User: The target is dog large ribosomal subunit protein uL11: MPPKFDPNEIKVVYLRCTGGEVGATSALAPKIGPLGLSPKKVGDDIAKATGDWKGLRITVKLTIQNRQAQIEVVPSASALIIKALKEPPRDRKKQKNIKHSGNITFDEIVNIARQMRHRSLARELSGTIKEILGTAQSVGCNVDGRHPHDIIDDINSGAVECPAS

The starting nanobody is: QLQLVESGGGLVQPGGSLRLSCEASGSTFDIDLMAWYRQAPGKQRELVAWIMPNGVTDYADSVKGRFTISRDNAKNTVYLQMNSLRPEDTAIYYCAARIDDAEDYGPHWGKGTPVTVSS

Folding the sequences together gives this model.
Amino acid sequence: MPPKFDPNEIKVVYLRCTGGEVGATSALAPKIGPLGLSPKKVGDDIAKATGDWKGLRITVKLTIQNRQAQIEVVPSASALIIKALKEPPRDRKKQKNIKHSGNITFDEIVNIARQMRHRSLARELSGTIKEILGTAQSVGCNVDGRHPHDIIDDINSGAVECPAS
Amino acid sequence: QLQLVESGGGLVQPGGSLRLSCEASGSTFDIDLMAWYRQAPGKQRELVAWIMPNGVTDYADSVKGRFTISRDNAKNTVYLQMNSLRPEDTAIYYCAARIDDAEDYGPHWGKGTPVTVSS
């Protein structure tokens, strides 16, 4: 049965890329070429749309209709934390064994949790906040100068109060 | 395709214990957060507990101190140790998982394992 292509039909394509890089075009061609899009043009558009994420591995969502693509960054919790740390670009040639040792505020954790709320398995925002604190622990950063697990313990004990929304 | 298979449910007396298991298979993506949900007849599905690969956990208030979630990352298996069971714990227990794939992120659900707490 021959495949049918309807350019008015909405197609959604996800792909992983490094923010700000044009090199994503080599992974694009098999996925979007058959849909009537230029891989070079879309790759350039992805590089522009992901400029704020330079150097980070991220996922982009392409919504394709009428031979046009809308590009949306779908950040992971770790990418949001690393971006919030506002660390300068790393020079791997000069600094080996680089770890994210920065600090992020609890308010920033809450804001990330709100952005991630619809992707959370938690029933309440406080559970989503604990998910983000767990990610901060894996990233290796502090929260309000404290180890993230200590803040999780304080949320569980009631010593730290989370907003409802 | 990711598949989640629960086991360990059954009939138990109040005050008893059960251990649920859920094995995830069939995915080439890393399994991120794993969780247990439950749904009693006529009620909405509710979160029981979740666990991240690094061991961070959370629990519903109704089960804190009685239930323990754990996971074996090498086996992609999550466990729920349920102690001091009460009749209100009666439900179908569902395993859930999230994978690092934005297209198919999840949650992915198992078929459920029934737990009945009754004298």
């Amino acid at each position: 049965m021959p495949p049918k292509f309807d350019p008015n039909e909405i197609k959604v394509v996800y792909l992983r890329c490094t923010g700000g890089e044009v090199g994503a075009t080599s992974a694009l061609a098999p996925k979007i070429g058959p849909l009537g899009l230029s891989p070079k043009k879309v790759g350039d558009d992805i590089a522009k749309a992901t400029g704020d994420w330079k150097g980070l591995r991220i996922t982009v969502k392409l919504t394709i209709q009428n031979r046009q693509a809308q590009i949306e960054v779908v950040p992971s919790a770790s990418a949001l934390i690393i971006k919030a740390l506002k660390e300068p670009p790393r020079d791997r040639k000069k600094q080996k064994n680089i770890k994210h040792s920065g600090n992020i505020t609890f308010d920033e954790i809450v804001n990330i949790a709100r952005q991630m709320r619809h992707r959370s398995l938690a029933r309440e925002l406080s559970g989503t906040i604990k998910e983000i604190l767990g990610t901060a622990q894996s990233v290796g950063c502090n929260v309000d100068g404290r180890h993230p697990h200590d803040i999780i313990d304080d949320i569980n004990s009631g010593a730290v109060e989370c907003p409802a929304s | 395709q990711l598949q989640l298979v629960e086991s360990g449910g059954g009939l138990v007396q109040p005050g008893g214990s059960l251990r649920l298991s859920c094995e995830a298979s069939g995915s080439t993506f890393d399994i991120d957060l794993m969780a247990w949900y439950r749904q009693a007849p006529g009620k909405q599905r509710e979160l029981v507990a979740w666990i991240m690969p690094n061991g961070v956990t959370d629990y519903a208030d109704s089960v804190k101190g009685r239930f323990t979630i754990s996971r074996d990352n090498a086996k992609n298996t999550v466990y729920l140790q349920m102690n001091s069971l009460r009749p209100e714990d009666t439900a179908i227990y569902y395993c859930a998982a999230r994978i690092d794939d934005a297209e198919d992120y999840g949650p992915h659900w198992g078929k459920g394992t029934p737990v009945t707490v009754s004298s």

Where do they meet?

Expert: All structures and binding effects here are computed, not measured. Numbering is sequential along each chain, not an antibody scheme.

The binder's CDR2 covers a helical surface, with Trp50, Met52 and Val56 spread over target Lys130, Glu131, Gly134 and Ile152. Binder Asn54 hydrogen-bonds there, while Asp58 and Arg98 form salt bridges with target Lys130 and Glu131, respectively. Binder Leu33, Tyr37 and Pro107 gather around Leu121 in a target loop, and CDR3 also reaches the target's Arg119 and its strand residues Tyr14 and Thr59.

User: Describe the change in predicted affinity resulting from L33I+V56Y+E103F.

Expert: Predicted affinity falls. In the starting design, Leu33 touches target Leu121 and Glu131, Val56 touches target Gly134 and Ile152, and Glu103 lies against target Tyr14. Two new aromatic rings may be hard to accommodate, but the mutant has no reliable pose to show it.

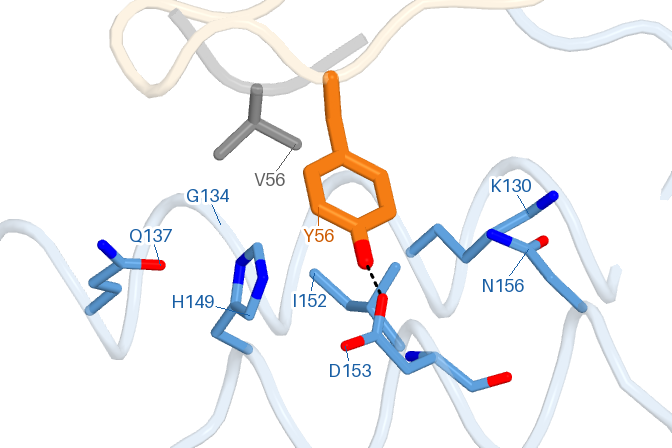
V56Y is shown near target Gly134 and Ile152, with the old side chain gray, the new one orange and target residues blue. Throughout, dashed lines are the polar contacts of just the one model drawn; the text goes by what most predictions agree on, which may be fewer bonds.

User: What's the binding verdict on D58W+A102W?

Expert: Unfavorable: weaker predicted binding. Tryptophans replace both the acid paired with target Lys130 and the small alanine against target Tyr14 and Thr59. Excess bulk is a plausible cause, though the new placement is uncertain.

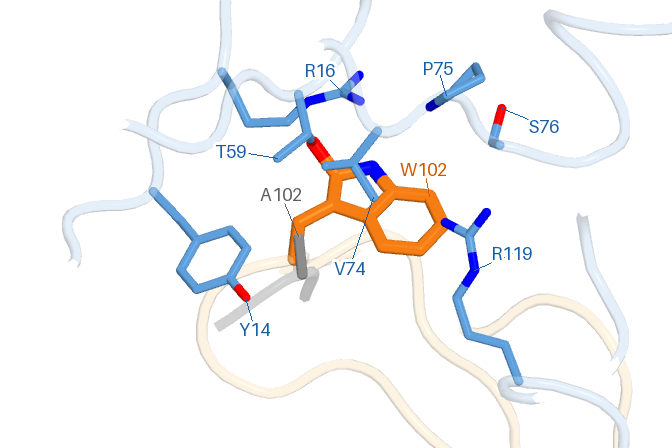
A102W is shown with target Tyr14, Arg16 and Thr59.

User: Where does N54Y+A102V+E103M land relative to the current lead?

Expert: Below it in predicted affinity, so the starting design stays. The mutant gives up the Asn54 amide that bonds to target Gly134 and Ser138, and alters two CDR3 residues facing target Tyr14. Its pose is unresolved, and no single replacement can be blamed.

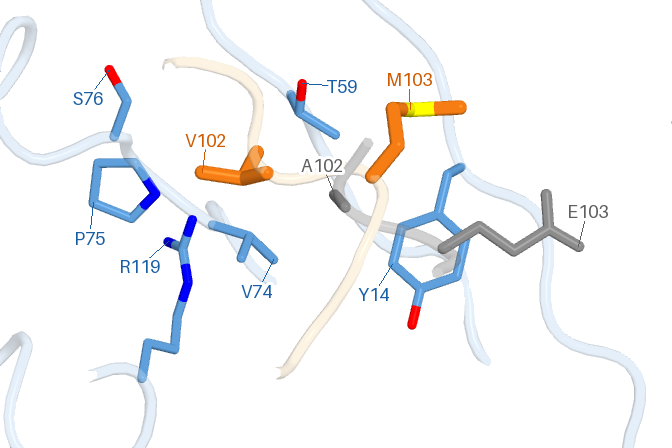
A102V and E103M are shown near target Tyr14, Thr59 and Val74.

User: Is G106A+P107I a poorer binder than the current lead?

Expert: No, it is predicted to bind better, and it becomes the current lead. Ile107 rests against target Leu121 as proline did, Ala106 has no stable contact, and binder Val56 loses target Ile152. Isoleucine may fit the hydrophobic leucine better, or alanine may steady CDR3 by replacing a flexible glycine.

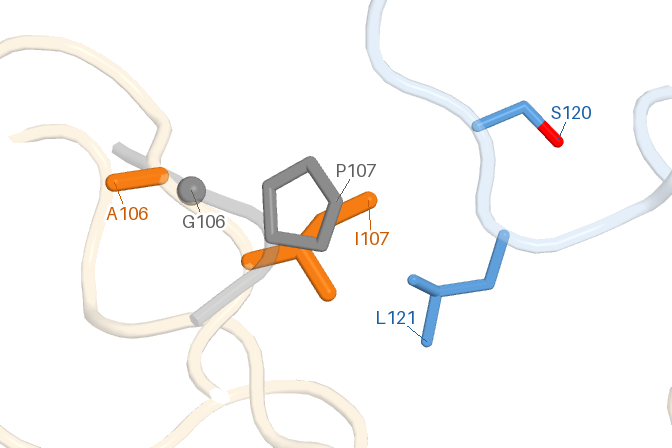
G106A and P107I are shown with target Ser120 and Leu121.

User: How does predicted affinity change with D30G+A102P+Y105P?

Expert: It falls. Pro102 sits more snugly on the target strands than alanine does in the current lead, but Pro105 only grazes target Arg119, where tyrosine packed. Position 30 makes no lasting contact either way. Binder Asn54 loses its hydrogen bonds, while new ones form to target Arg123 and Asn156. Two prolines may reshape CDR3 and disturb the wider fit.

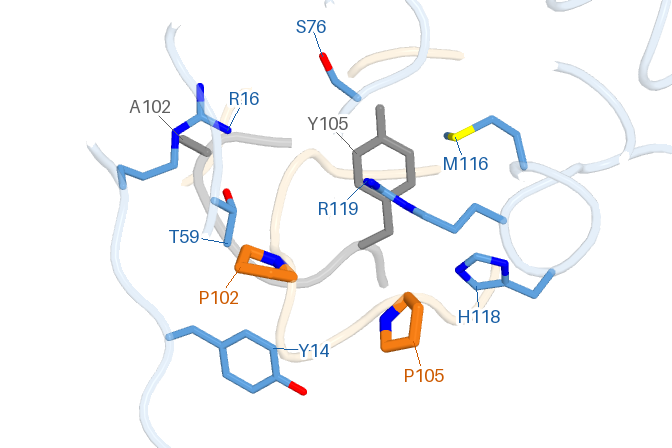
A102P and Y105P are shown with target Tyr14, Thr59 and Arg119.

User: What's the verdict on L33M+D104Y+I107W?

Expert: Strongly unfavorable: much weaker predicted binding. Leu33 and Ile107 both touch target Leu121 in the current lead, whereas Asp104 has no regular partner. Longer and bulkier side chains might crowd that leucine, although no dependable pose emerges.

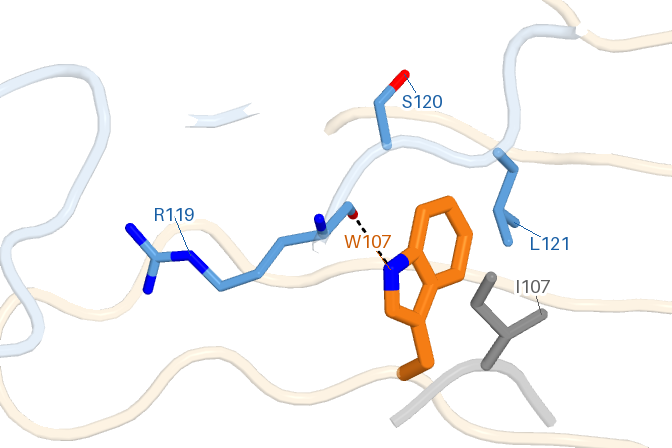
I107W is shown beside target Arg119, Ser120 and Leu121.

User: Where does I99L+A102P land against the current lead?

Expert: Below it, by prediction. Position 99, previously unengaged, gains a backbone hydrogen bond to target Arg119, and Pro102 settles against target Tyr14 and Thr59. However, binder Arg98 now has a like-charge encounter with target Arg119, and binder Asn54 loses its bond to target Gly134. Repulsion between the arginines may offset the gains.

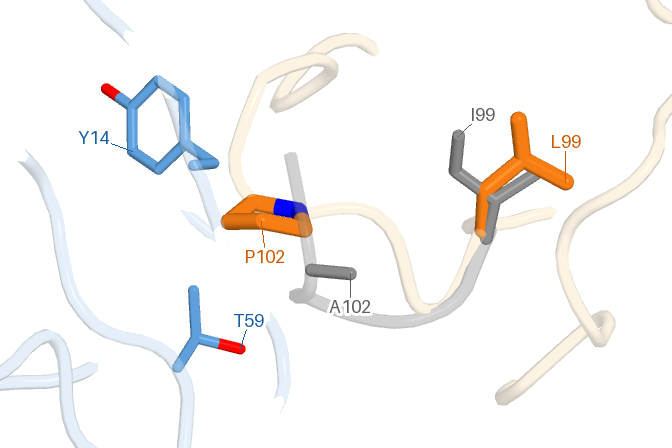
I99L and A102P are shown with target Tyr14 and Thr59, the old binder overlaid on the new pose.

User: Is M52S+V56N+I107V a poorer binder than the current lead?

Expert: Yes, it is predicted to be far poorer. Met52 and Val56 cover target Gly134, where the lack of a side chain leaves room for nonpolar groups. Polar replacements may spoil that cover, and valine offers target Leu121 less surface than isoleucine. This is inference, since the mutant cannot be placed reliably.

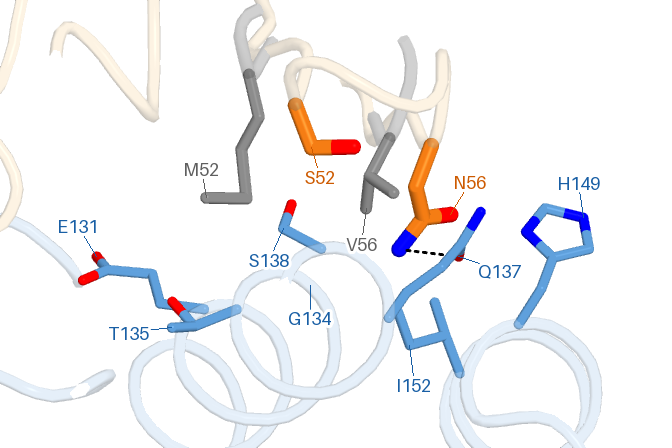
M52S and V56N are shown around target Glu131, Gly134 and Gln137.

User: Describe the change in predicted affinity from L33I+A102N.

Expert: Predicted affinity holds steady, and neither replacement is kept. Ile33 retains leucine's contacts with target Leu121 and Glu131. Where alanine only brushed the strands, Asn102 hydrogen-bonds with target Thr59 and the Val74 backbone and touches target Ser76. The cost of stripping water from polar groups may cancel the benefit.

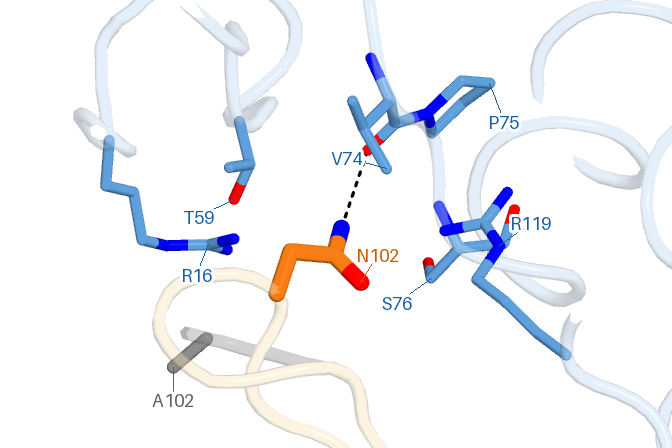
A102N is shown with target Thr59, Val74 and Ser76.

User: What's the binding verdict on R98A+A102Q?

Expert: Unfavorable: predicted binding is far weaker. Arg98 forms a salt bridge with target Glu131 and a hydrogen bond to the target's Arg119 backbone, and alanine's methyl can do neither. That loss is a likely cause, but the pose is uncertain, and the longer Gln102 could contribute.

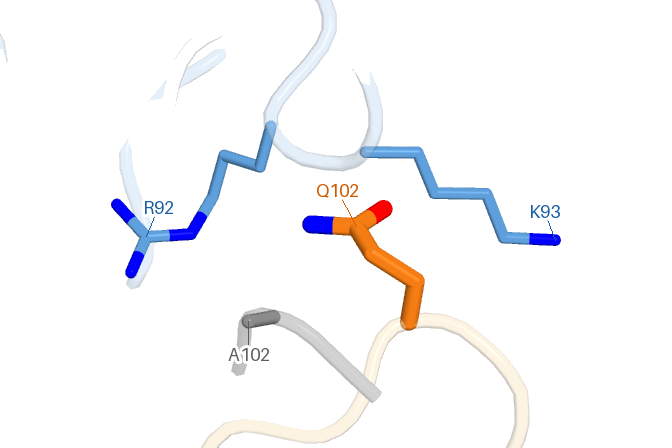
A102Q is shown with target Arg92 and Lys93, the old binder overlaid on the new pose.

User: Where does D30G+D100E land relative to the current lead?

Expert: Above it in predicted affinity, so both replacements carry forward. Asp100 had no stable contact, but Glu100 touches target Ser76 and hydrogen-bonds to the side chain and backbone of target Ser78. Its extra methylene plausibly brings the carboxylate within reach. Binder Leu47 and Met52 also gain packing. Gly30 remains unengaged, though an indirect effect through CDR1 is possible.

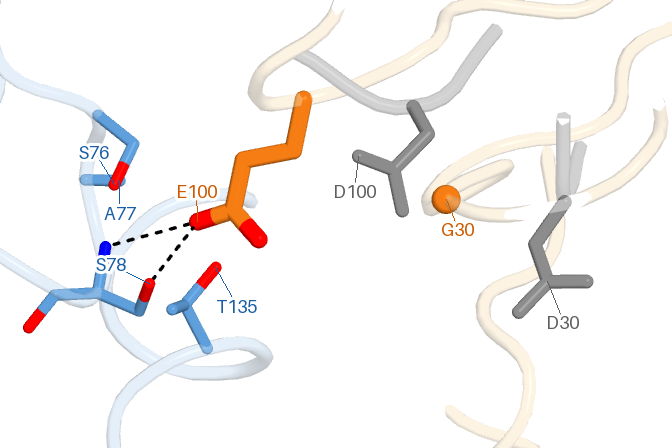
D30G and D100E are shown with target Ser76, Ala77 and Ser78.

User: Is A102T+E103D+I107L a poorer binder than this lead?

Expert: Yes, much poorer by prediction. The original residues meet target Thr59 (lightly), Tyr14 and Leu121, respectively. The replacements look mild, but they add bulk, shorten an acid and move a branch point all within CDR3. With no trustworthy pose, contacts cannot explain the drop.

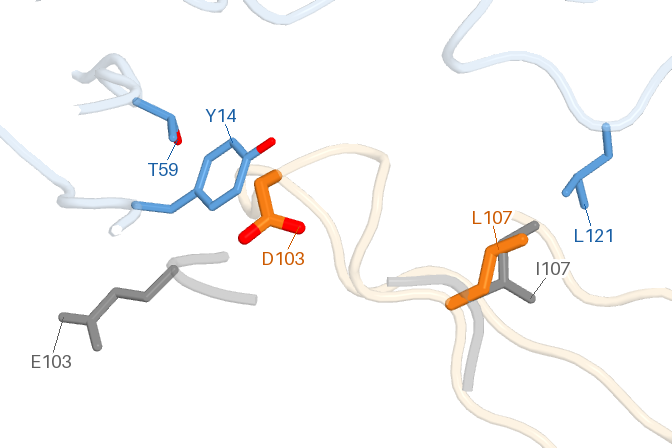
E103D and I107L are shown with target Tyr14, Thr59 and Leu121, the old binder overlaid on the new pose.

User: What happens to predicted affinity with N54R+A102T?

Expert: It falls. Thr102 turns a glancing contact with target Thr59 into a backbone hydrogen bond. Arg54 abandons asparagine's bonds to target Gly134 and Ser138 and lies against target Lys99. Trading hydrogen bonds for neighboring positive charges probably hurts.

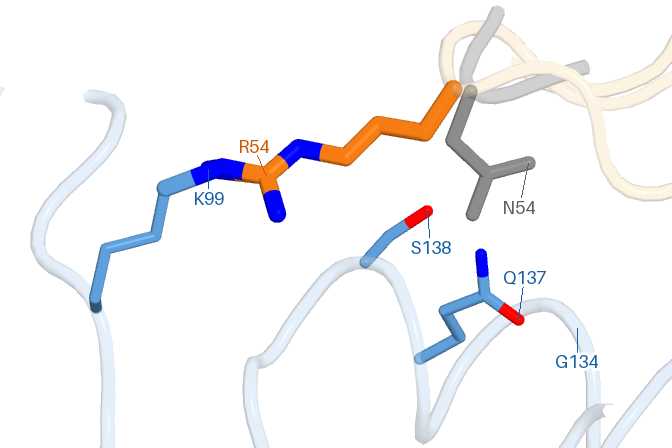
N54R is shown with target Lys99, Gly134 and Ser138.

User: What's the verdict on N54H+V56Y?

Expert: Unfavorable: much weaker modelled binding. His54 keeps the bond to target Ser138 but loses the one to Gly134. Tyr56 extends beyond valine's Gly134 contact to target Gln137, His149 and Ile152, adding hydrogen bonds. Elsewhere, binder Leu47 and Met52 leave target Leu121 and Glu131, and binder Asp61 nears the like-charged target Glu124. The rings may gain local contacts at the expense of overall fit, though the size of the drop is unexplained.

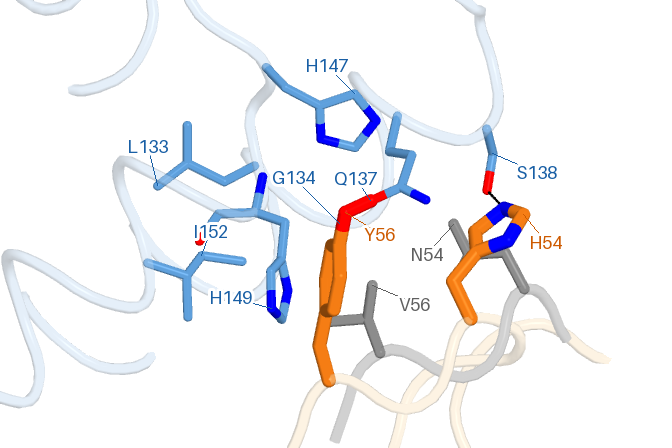
N54H and V56Y are shown with target Gln137, Ser138, His149 and Ile152.

User: Where does R98N+E103Y land against the current lead?

Expert: Far below it in predicted affinity. Neutral asparagine cannot reproduce Arg98's salt bridge with target Glu131, and tyrosine replaces the acid beside target Tyr14. No convincing pose results, but this second large drop on removing Arg98 suggests that its charge and reach matter.

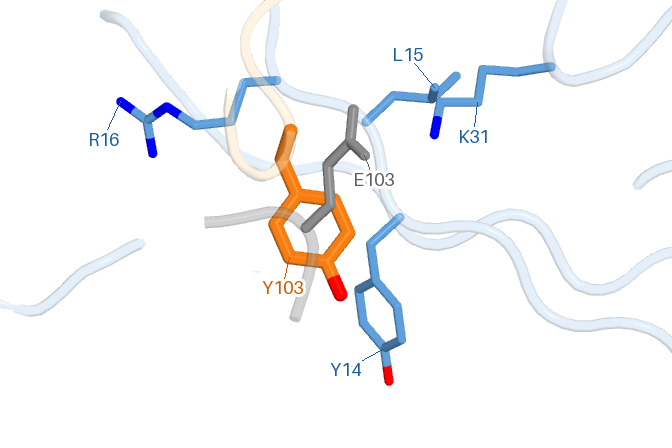
E103Y is shown with target Tyr14, Arg16 and Lys31.

User: Is D58N+I99Y+Y105P a poorer binder than the current lead?

Expert: No, it is predicted to be better, and all three replacements are kept. The pose shifts. Asn58 exchanges the salt bridge with target Lys130 for a hydrogen bond to target Asn156, and position 99 gains a backbone bond to target Arg119. Pro105 gives up tyrosine's packing against target Tyr14, Thr59, Val74 and Arg119. Binder Asn54 loses its bond to target Gly134, while binder Val56 and Thr57 engage target Gln137 and His149. The reseated CDR2 may outweigh the losses.

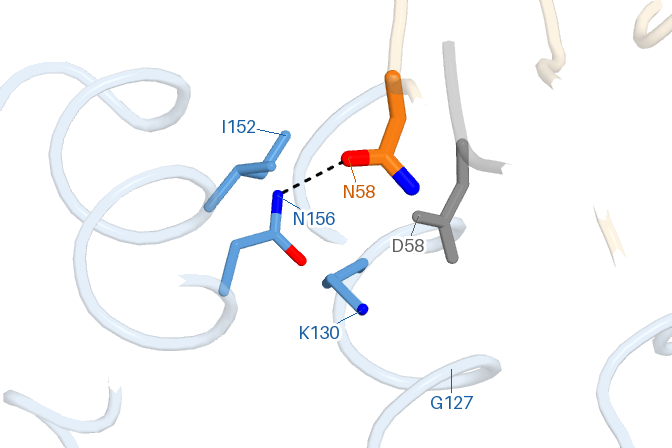
D58N is shown with target Lys130, Ile152 and Asn156.

User: Which design is best overall?

Expert: The one carrying D30G+D58N+I99Y+D100E+Y105P+G106A+P107I. It is predicted to bind far better than the start, with moderate confidence in its interface.

Its sequence is: QLQLVESGGGLVQPGGSLRLSCEASGSTFGIDLMAWYRQAPGKQRELVAWIMPNGVTNYADSVKGRFTISRDNAKNTVYLQMNSLRPEDTAIYYCAARYEDAEDPAIHWGKGTPVTVSS

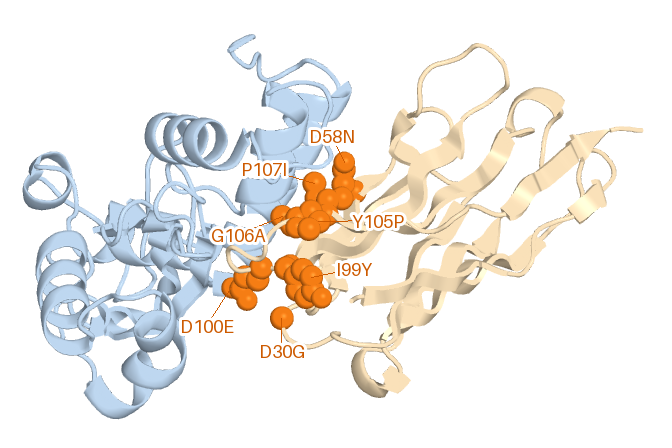
The final complex shows the target in pale blue and the binder in pale orange, with changed side chains as orange spheres.

User: What does this target want from a binder?

Expert: The predictions favor hydrophobic cover for target Leu121, from binder Leu33, Tyr37, Ile107 and Trp109. They also favor nonpolar Trp50, Met52 and Val56 along the target helix around Gly134, and Arg98's long, positive side chain opposite target Glu131. Around that core, they prefer polar groups of suitable length: binder Asn54 for target Ser138, Asn58 for target Asn156, and Glu100 for target Ser78. Alanine suffices at binder position 102, where no mutant with a substitute improves on its lead.

They argue against removing Arg98, putting large side chains at binder positions 54 or 56, or making 52 and 56 polar together. Even close relatives of Ile107 appear only in mutants predicted to bind far worse. Because the replacements come in groups, these preferences are inferences, and extra contacts alone do not ensure stronger predicted binding.